Researcher: The target is a CSD domain-containing protein, with this sequence: MTTSTSTTGPIRKLGHVKFFNSTKGYGFIIPTEPLVETIIGQPSIEVFVHHSAILGGGFKSLAEGEMVEYDLIQGPKGMQAANVSGPEGKPVRGDPNAHRPYHHYRYQRYI

The starting minibinder is: SQPPQLSEEEREREREIRIGFYNFYRYMSRLYGPEYAARYFPPEFLREVREAQARGDEEFRDADIDDFIEREIRRRQQ

A model of the two together, with the target as the first chain:
């Protein structure tokens, strides 16, 4: 029944991954809660994410549909996600079958 | 120690981000219309997109996002 929330830290957003191309390292997040002003009949702003914004080590990827937490920042090309984690700061789930190519060419190796 | 110049990794990251944003614009433009999509990107970036489109620059195109866009459009029409 507790509804008190002392929100004094960074603004964290919740969302789920709409699309993530682990080969090219980018994707989009759909925010769970509408941005500041929601106008009926207009789509929500989707948020760009690059794999470098994903917290943690190792190969960084996101699974389609996975829930994430992130900071919304304004970058030089537009709004994007930063400090991407799972809910409550947990590690992202990611796609266990994903690999970034070692080279641009079709060079596929299992590691 | 951190070198002051952009490393090869930093250059590749910036290239990946530029390509990603180009395709993000294409995705939003195809699904929601170009006027709606343009409201969410800085004017300098929109100029870059228009210049690349005018040149017919295929190097920025991501075939995986094209497939995703087509699936999304088809799903919405069903």
């Amino acid at each position: 029944m507790t509804t008190s929330t002392s929100t004094t830290g960074p603004i964290r957003k919740l969302g789920h991954v709409k699309f993530f191309n682990s080969t090219k390292g980018y994707g989009f997040i759909i925010p769970t809660e509408p941005l500041v002003e929601t106008i009926i009949g207009q789509p929500s702003i989707e948020v760009f994410v690059h794999h470098s914004a994903i917290l943690g080590g190792g190969f960084k990827s996101l699974a389609e549909g996975e829930m994430v937490e992130y900071d919304l920042i304004q970058g030089p090309k537009g709004m994007q996600a930063a400090n991407v984690s799972g809910p409550e700061g947990k590690p992202v789930r990611g796609d266990p079958n994903a690999h970034r190519p070692y080279h641009h060419y079709r060079y596929q190796r299992y590691i | 120690s951190q070198p002051p110049q952009l490393s090869e990794e930093e250059r590749e990251r910036e290239r990946e981000i530029r390509i990603g944003f180009y395709n993000f614009y294409r995705y939003m433009s195809r699904l929601y219309g170009p006027e709606y999509a343009a409201r969410y990107f800085p004017p300098e970036f929109l100029r870059e997109v228009r210049e690349a489109q005018a040149r017919g620059d295929e190097e920025f195109r991501d075939a995986d996002i094209d497939d995703f866009i087509e699936r999304e459009i088809r799903r919405r029409q069903q």

Modeller: All structures and outcomes here are computed predictions, not measurements.

Researcher: The first mutation is F68L, in binder helix 4, where Phe68 rests against target Lys18 and Phe19. Estimate whether it improves, impairs or maintains binding.

Modeller: It likely improves predicted binding, and this design becomes the baseline. Leu68 keeps target Phe19 and trades Lys18 for Phe28, while binder Asp62 gains a salt bridge to target Lys24. A smaller hydrophobic side chain may fit this aromatic patch more comfortably.

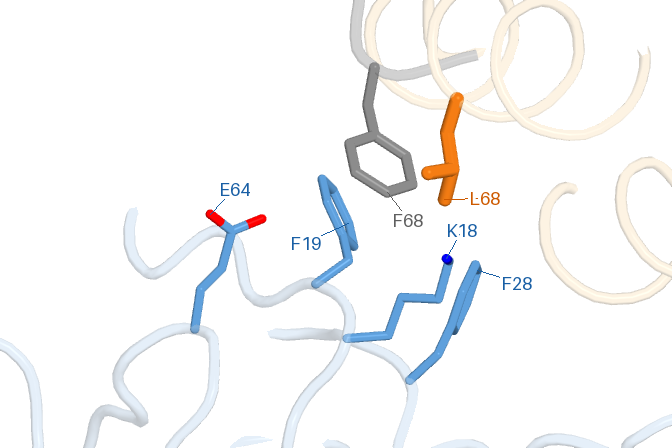
F68L is shown with the old side chain in gray, the new in orange, and target Lys18, Phe19 and Phe28 in blue. Dashes in these pictures mark polar contacts in a single prediction; the text goes by what most predictions agree on, which may be fewer bonds.

Researcher: Binder Phe24, in helix 1, touches target Phe28, Glu46, Val47 and Phe48. Binder Asp62, in a loop, pairs with target Lys24 and hydrogen-bonds to Tyr26. Does F24Y+D62A represent an improvement?

Modeller: No, a predicted regression. Tyr24 adds a hydrogen bond to the backbone of target Glu46 but loses Val47, and Ala62 only grazes target Lys24 and Tyr26. Losing the aspartate's polar interactions is a plausible cause, though this design cannot separate the two mutations.

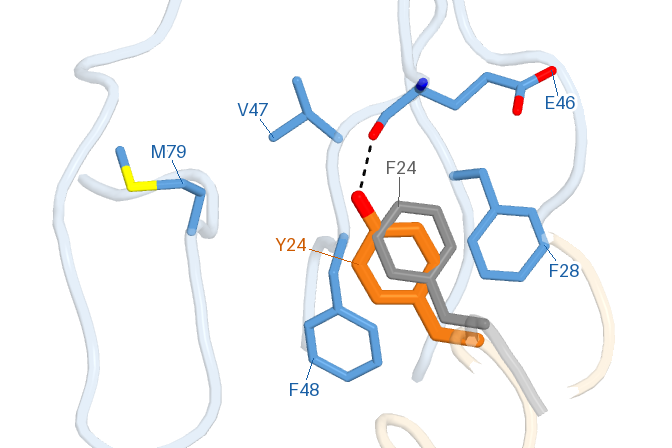
F24Y is shown with target Phe28, Glu46, Val47 and Phe48.

Researcher: Binder Arg13, in helix 1, lies against target His50. Comment on whether R13Q favours or disfavours binding.

Modeller: It does neither in the prediction, so the baseline keeps arginine. Gln13 still meets target His50, suggesting that this contact needs no positive charge.

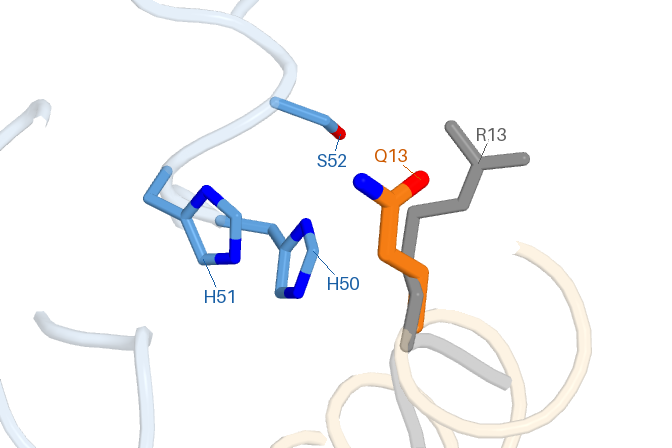
R13Q is shown with target His50, His51 and Ser52.

Researcher: D62M replaces the binder's loop aspartate that bonds with target Lys24 and Tyr26. I was wondering whether it makes a weaker binder.

Modeller: Yes, a weaker binder as modelled. Met62 lies against both target residues, but the salt bridge and hydrogen bond are gone. Nonpolar contact seems a poor substitute for a carboxylate here, which also fits the design containing Ala62.

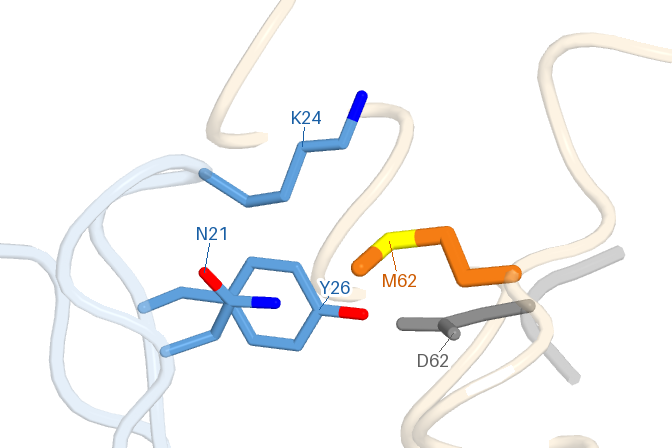
D62M is shown with target Asn21, Lys24 and Tyr26.

Researcher: Binder Tyr40, in helix 2, touches target Ile45, and binder Leu68 sits on target Phe19 and Phe28. True or false: Y40F+L68D would boost affinity.

Modeller: False; predicted affinity falls sharply. Phe40 still touches target Ile45, but Asp68 retains only target Phe19. Binder Phe24 and Tyr27 also lose hydrophobic contacts. Placing a charge against the aromatic patch is the likelier problem, since shedding its surrounding water is costly, but neither mutation is isolated here.

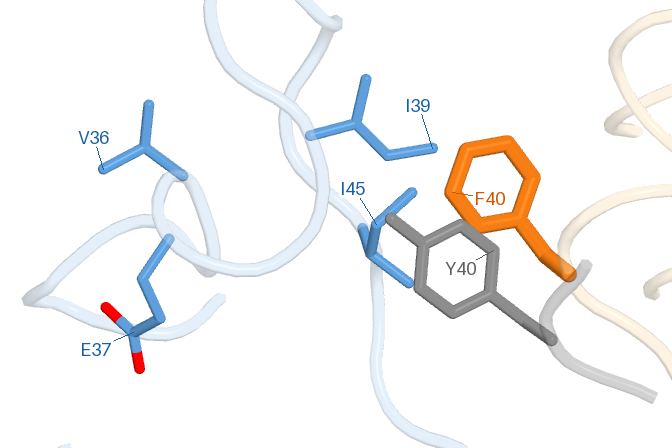
Y40F is shown with target Val36, Ile39 and Ile45.

Researcher: Binder Ile17, in helix 1, contacts target His50 and Lys77. Binder Ile65, in helix 4, contacts target Phe19, Tyr26 and Phe28. Would you expect I17L+I65V to loosen the binder's hold?

Modeller: No, the computed hold tightens, and both mutations join F68L in the baseline. Leu17 meets target Phe48 and His50, while Val65 keeps target Phe19 and Tyr26. Binder Glu14 gains a salt bridge to target Lys77, and binder Asp62 exchanges its salt bridge for a hydrogen bond to target Asn21. The reshaped side chains may seat the helices better, though neither can take the credit alone.

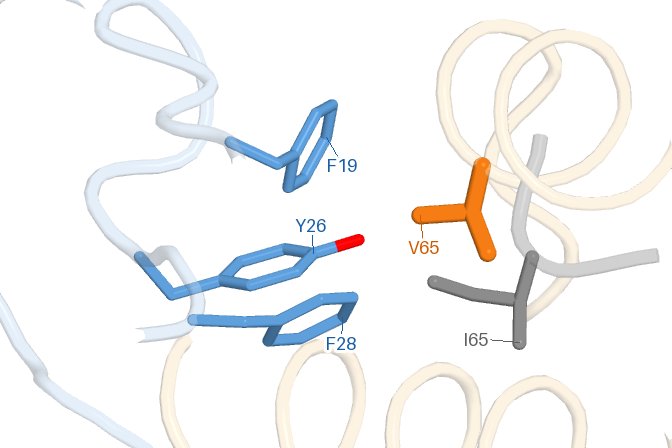
I65V is shown with target Phe19, Tyr26 and Phe28.

Researcher: E14N, in binder helix 1, replaces the glutamate now paired with target Lys77. What is your estimate: improved, impaired or maintained binding?

Modeller: Likely maintained, according to the prediction, and the baseline stays. Asn14 has no lasting target contact, so the salt bridge appears dispensable, perhaps because water competes for those charges.

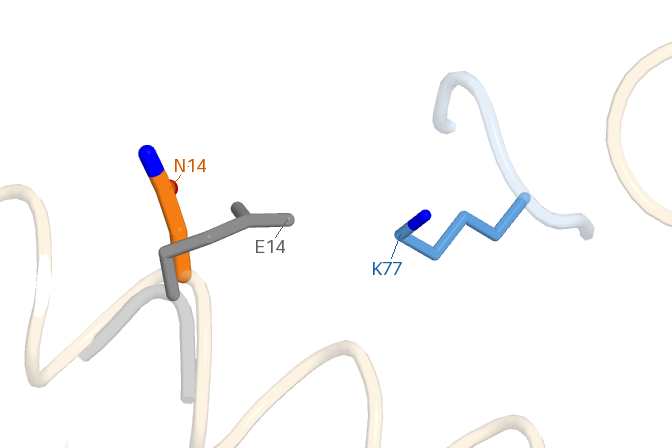
E14N is shown with target Lys77.

Researcher: Binder Glu8, early in helix 1, makes no consistent contact with the target. Is E8Y an improvement?

Modeller: No; predicted binding is neither better nor worse, and Glu8 stays. Tyr8 finds no stable partner either, although binder Tyr36 picks up target Pro43. Position 8 probably lies outside the working interface.

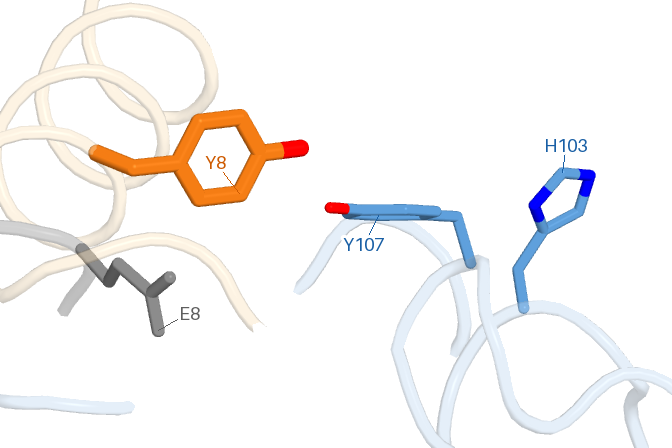
E8Y is shown with target His103 and Tyr107.

Researcher: In binder helix 1, Glu14 pairs with target Lys77, and Glu16 hydrogen-bonds to target His50 and His51. Does E14K+E16D favour or disfavour binding?

Modeller: It disfavours binding in the model. Lys14 has no settled contact, and Asp16 touches target Lys24 instead of the histidines. Aspartate may be too short to reach them. Losing the Glu14 salt bridge is tolerated in E14N, but a lysine could also repel target Lys77, so either mutation may contribute.

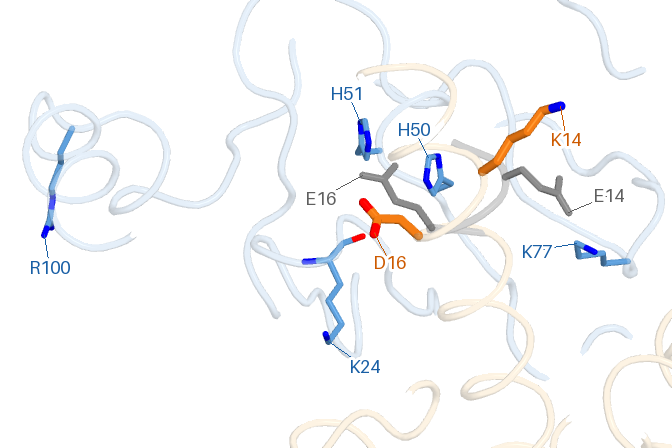
E14K+E16D is shown with target Lys24, His50, His51 and Lys77.

Researcher: In the current baseline, binder Leu68 touches target Lys18, Phe19 and Phe28. Could you tell me whether L68F, restoring the original helix 4 residue, makes a weaker binder?

Modeller: Yes, it is predicted to be weaker, so leucine stays. Phe68 touches the same three target residues, so its contacts alone do not explain the loss. Leucine's shape may simply fit better, as the first design also suggests.

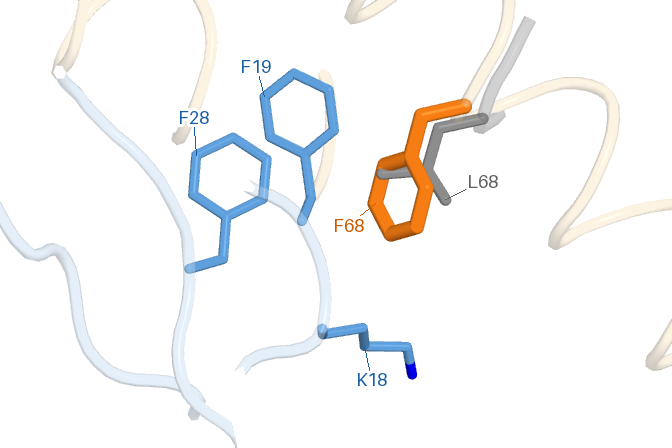
L68F is shown with target Lys18, Phe19 and Phe28.

Researcher: Binder Arg18, in helix 1, only brushes target Lys77. True or false: R18Q would raise affinity.

Modeller: False; computed affinity stays level, and the baseline is unchanged. Gln18 makes similarly faint contact with target Lys77, so the arginine probably causes little repulsion worth relieving.

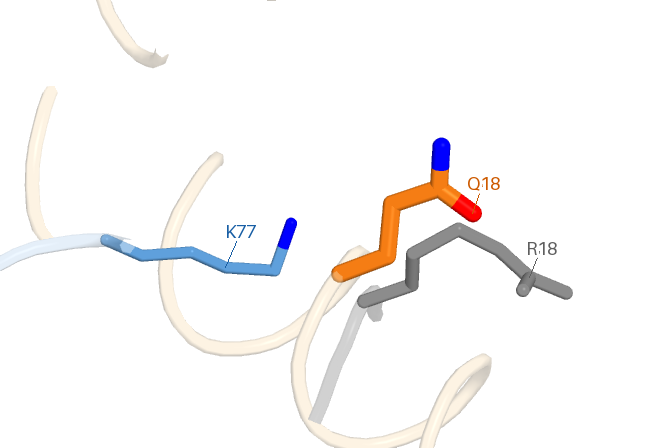
R18Q is shown with target Lys77.

Researcher: Binder Arg71, in helix 4, just reaches target Glu64. Would you expect R71K to loosen the hold?

Modeller: No, the modelled hold is about the same, and Arg71 stays. Lys71 keeps the positive charge but makes no persistent target contact. The original glancing interaction likely adds little.

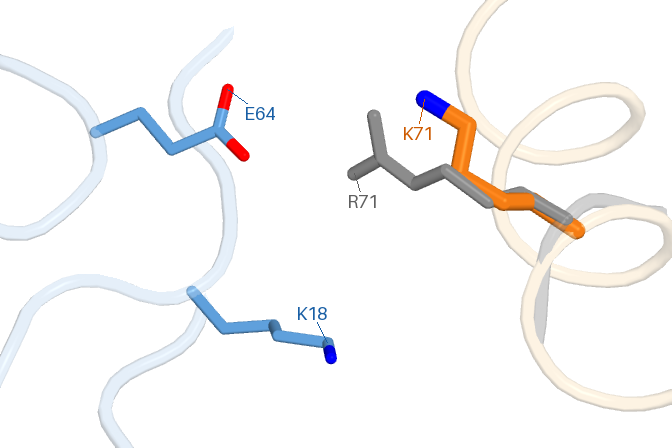
R71K is shown with target Lys18 and Glu64.

Researcher: E8G returns to binder Glu8, which lacks a regular target partner. Estimate its effect on binding.

Modeller: It is expected to maintain binding, leaving the baseline as it is. Gly8 has no regular partner either. Glycine can destabilise a helix, but this site near the start of helix 1 seems to tolerate both tiny and bulky residues.

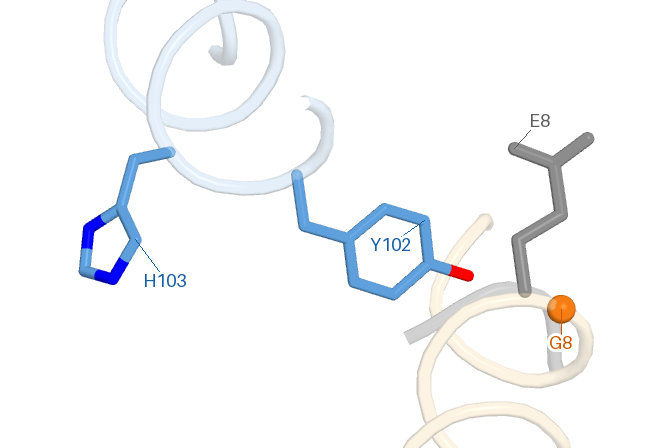
E8G is shown with target Tyr102 and His103.

Researcher: E16R changes the binder's helix 1 glutamate that hydrogen-bonds to target His50 and His51. Does this design bind better?

Modeller: No, the prediction is a regression. Arg16 holds no stable target contact, and binder Arg13 loses target His50 too. Arginine's side chain donates hydrogen bonds where glutamate's accepts them, which probably makes it a poor partner for these histidines.

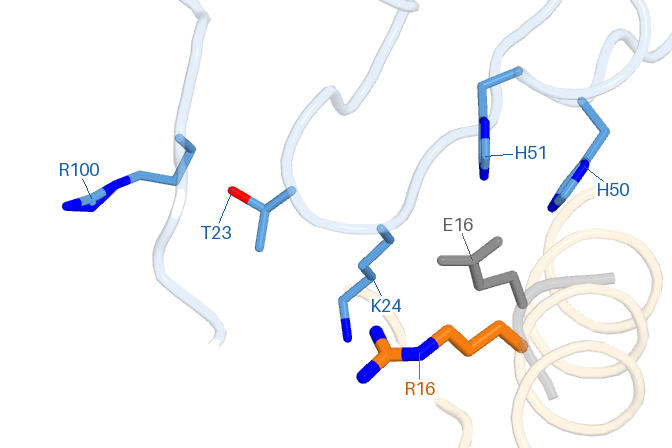
E16R is shown with target Lys24, His50 and His51.

Researcher: E16K puts lysine in place of that same histidine-bound glutamate. Comment on which way it moves binding.

Modeller: It disfavours predicted binding. Binder Lys16 merely skims target Lys24 and His50, and both hydrogen bonds disappear. As with arginine, length without a carboxylate seems insufficient, and the positive charge may be unwelcome near target Lys24.

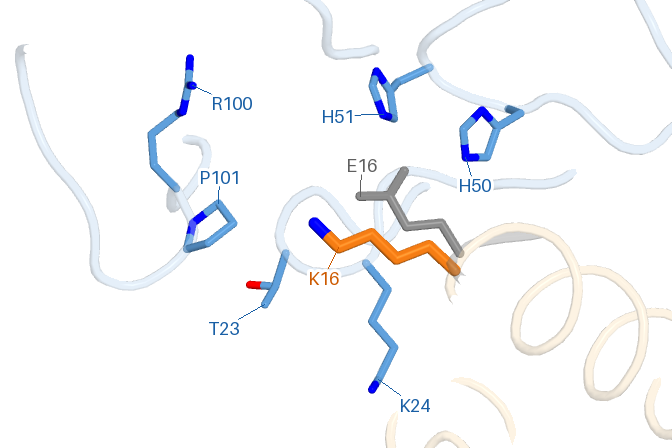
E16K is shown with target Thr23, Lys24, His50 and His51.

Researcher: E16K+E59R combines that replacement of the histidines' partner with a mutation at binder Glu59, a loop residue with no sustained target contact. I wonder whether this is a weaker binder than the baseline.

Modeller: Yes, weaker as computed. Lys16 scarcely reaches target His50, binder Arg13 loses its contact there, and Arg59 finds no steady partner. Since E16K alone already fares worse, the missing hydrogen bonds could account for this result.

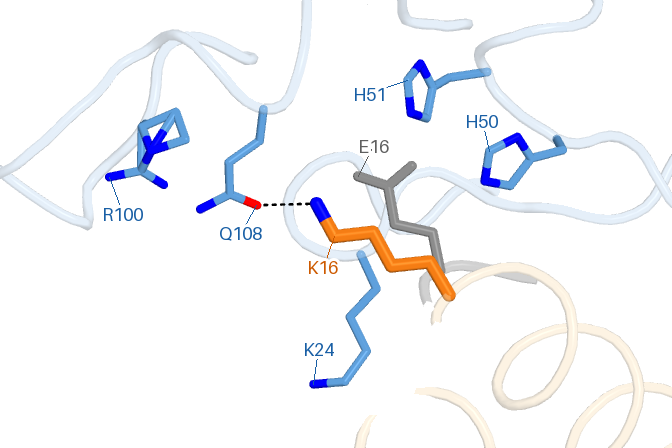
E16K is shown with target Lys24, His50, His51 and Arg100.

Researcher: R71H replaces the binder's helix 4 arginine that grazes target Glu64. True or false: it would boost affinity.

Modeller: False; predicted affinity stays level, so the mutation is not kept. His71 makes no lasting target contact, which, together with R71K, suggests that this position is peripheral.

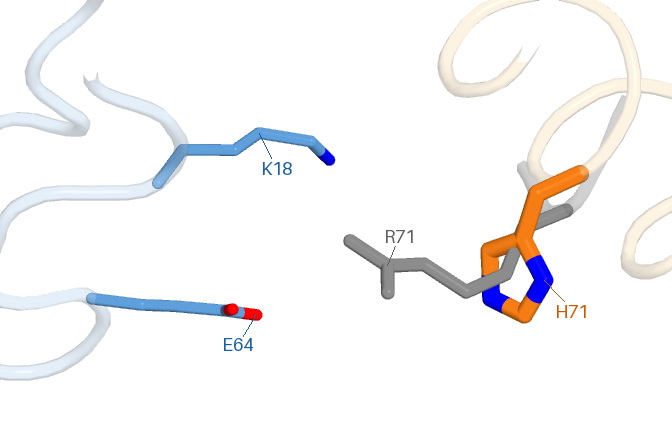
R71H is shown with target Lys18 and Glu64.

Researcher: Which design is best overall?

Modeller: The one carrying I17L+I65V+F68L. It is predicted to bind far better than the starting design, and its interface is modelled with confidence. Its sequence is: SQPPQLSEEERERERELRIGFYNFYRYMSRLYGPEYAARYFPPEFLREVREAQARGDEEFRDADVDDLIEREIRRRQQ

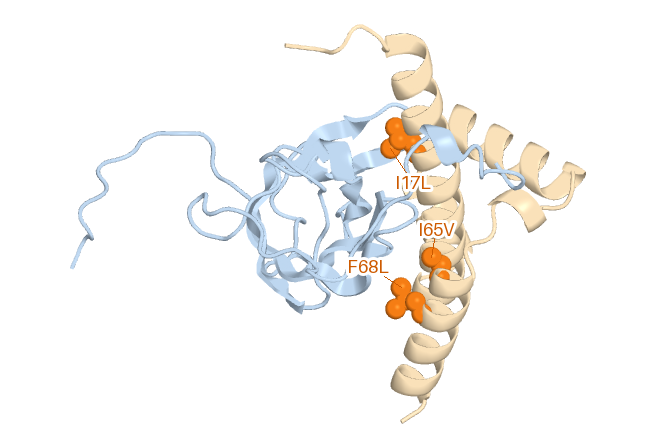
The final complex is shown with the target in pale blue, the binder in pale orange, and the side chains changed by I17L+I65V+F68L as orange spheres.

Researcher: What does this target want from a binder?

Modeller: The predictions favour well-fitted hydrophobic side chains over the aromatic residues of the target's strands: Phe19, Tyr26, Phe28 and Phe48. Binder helix 1 supplies Leu17, Phe21, Phe24 and Tyr27, and helix 4 supplies Val65 and Leu68. Shape appears to matter more than bulk. Leucine is preferred to phenylalanine at 68 in both comparisons, while Leu17 and Val65 are supported only as a pair.

Around that core, they favour binder Glu16 for target His50 and His51, and binder Asp62 for target Asn21, Lys24 and Tyr26. Binder Tyr27 and Tyr32 also hydrogen-bond to target Glu46, and binder Glu48 and Glu72 form salt bridges with target Lys77 and Lys18, respectively, though no mutation tests those interactions.

On the binder, the predictions argue against a positive residue at 16 or a nonpolar one at 62. Aspartate at 16 or 68 also looks unfavourable, although each appears only alongside another mutation. Positions 8, 13, 14, 18 and 71 tolerate the single mutations tried, with no predicted gain in binding.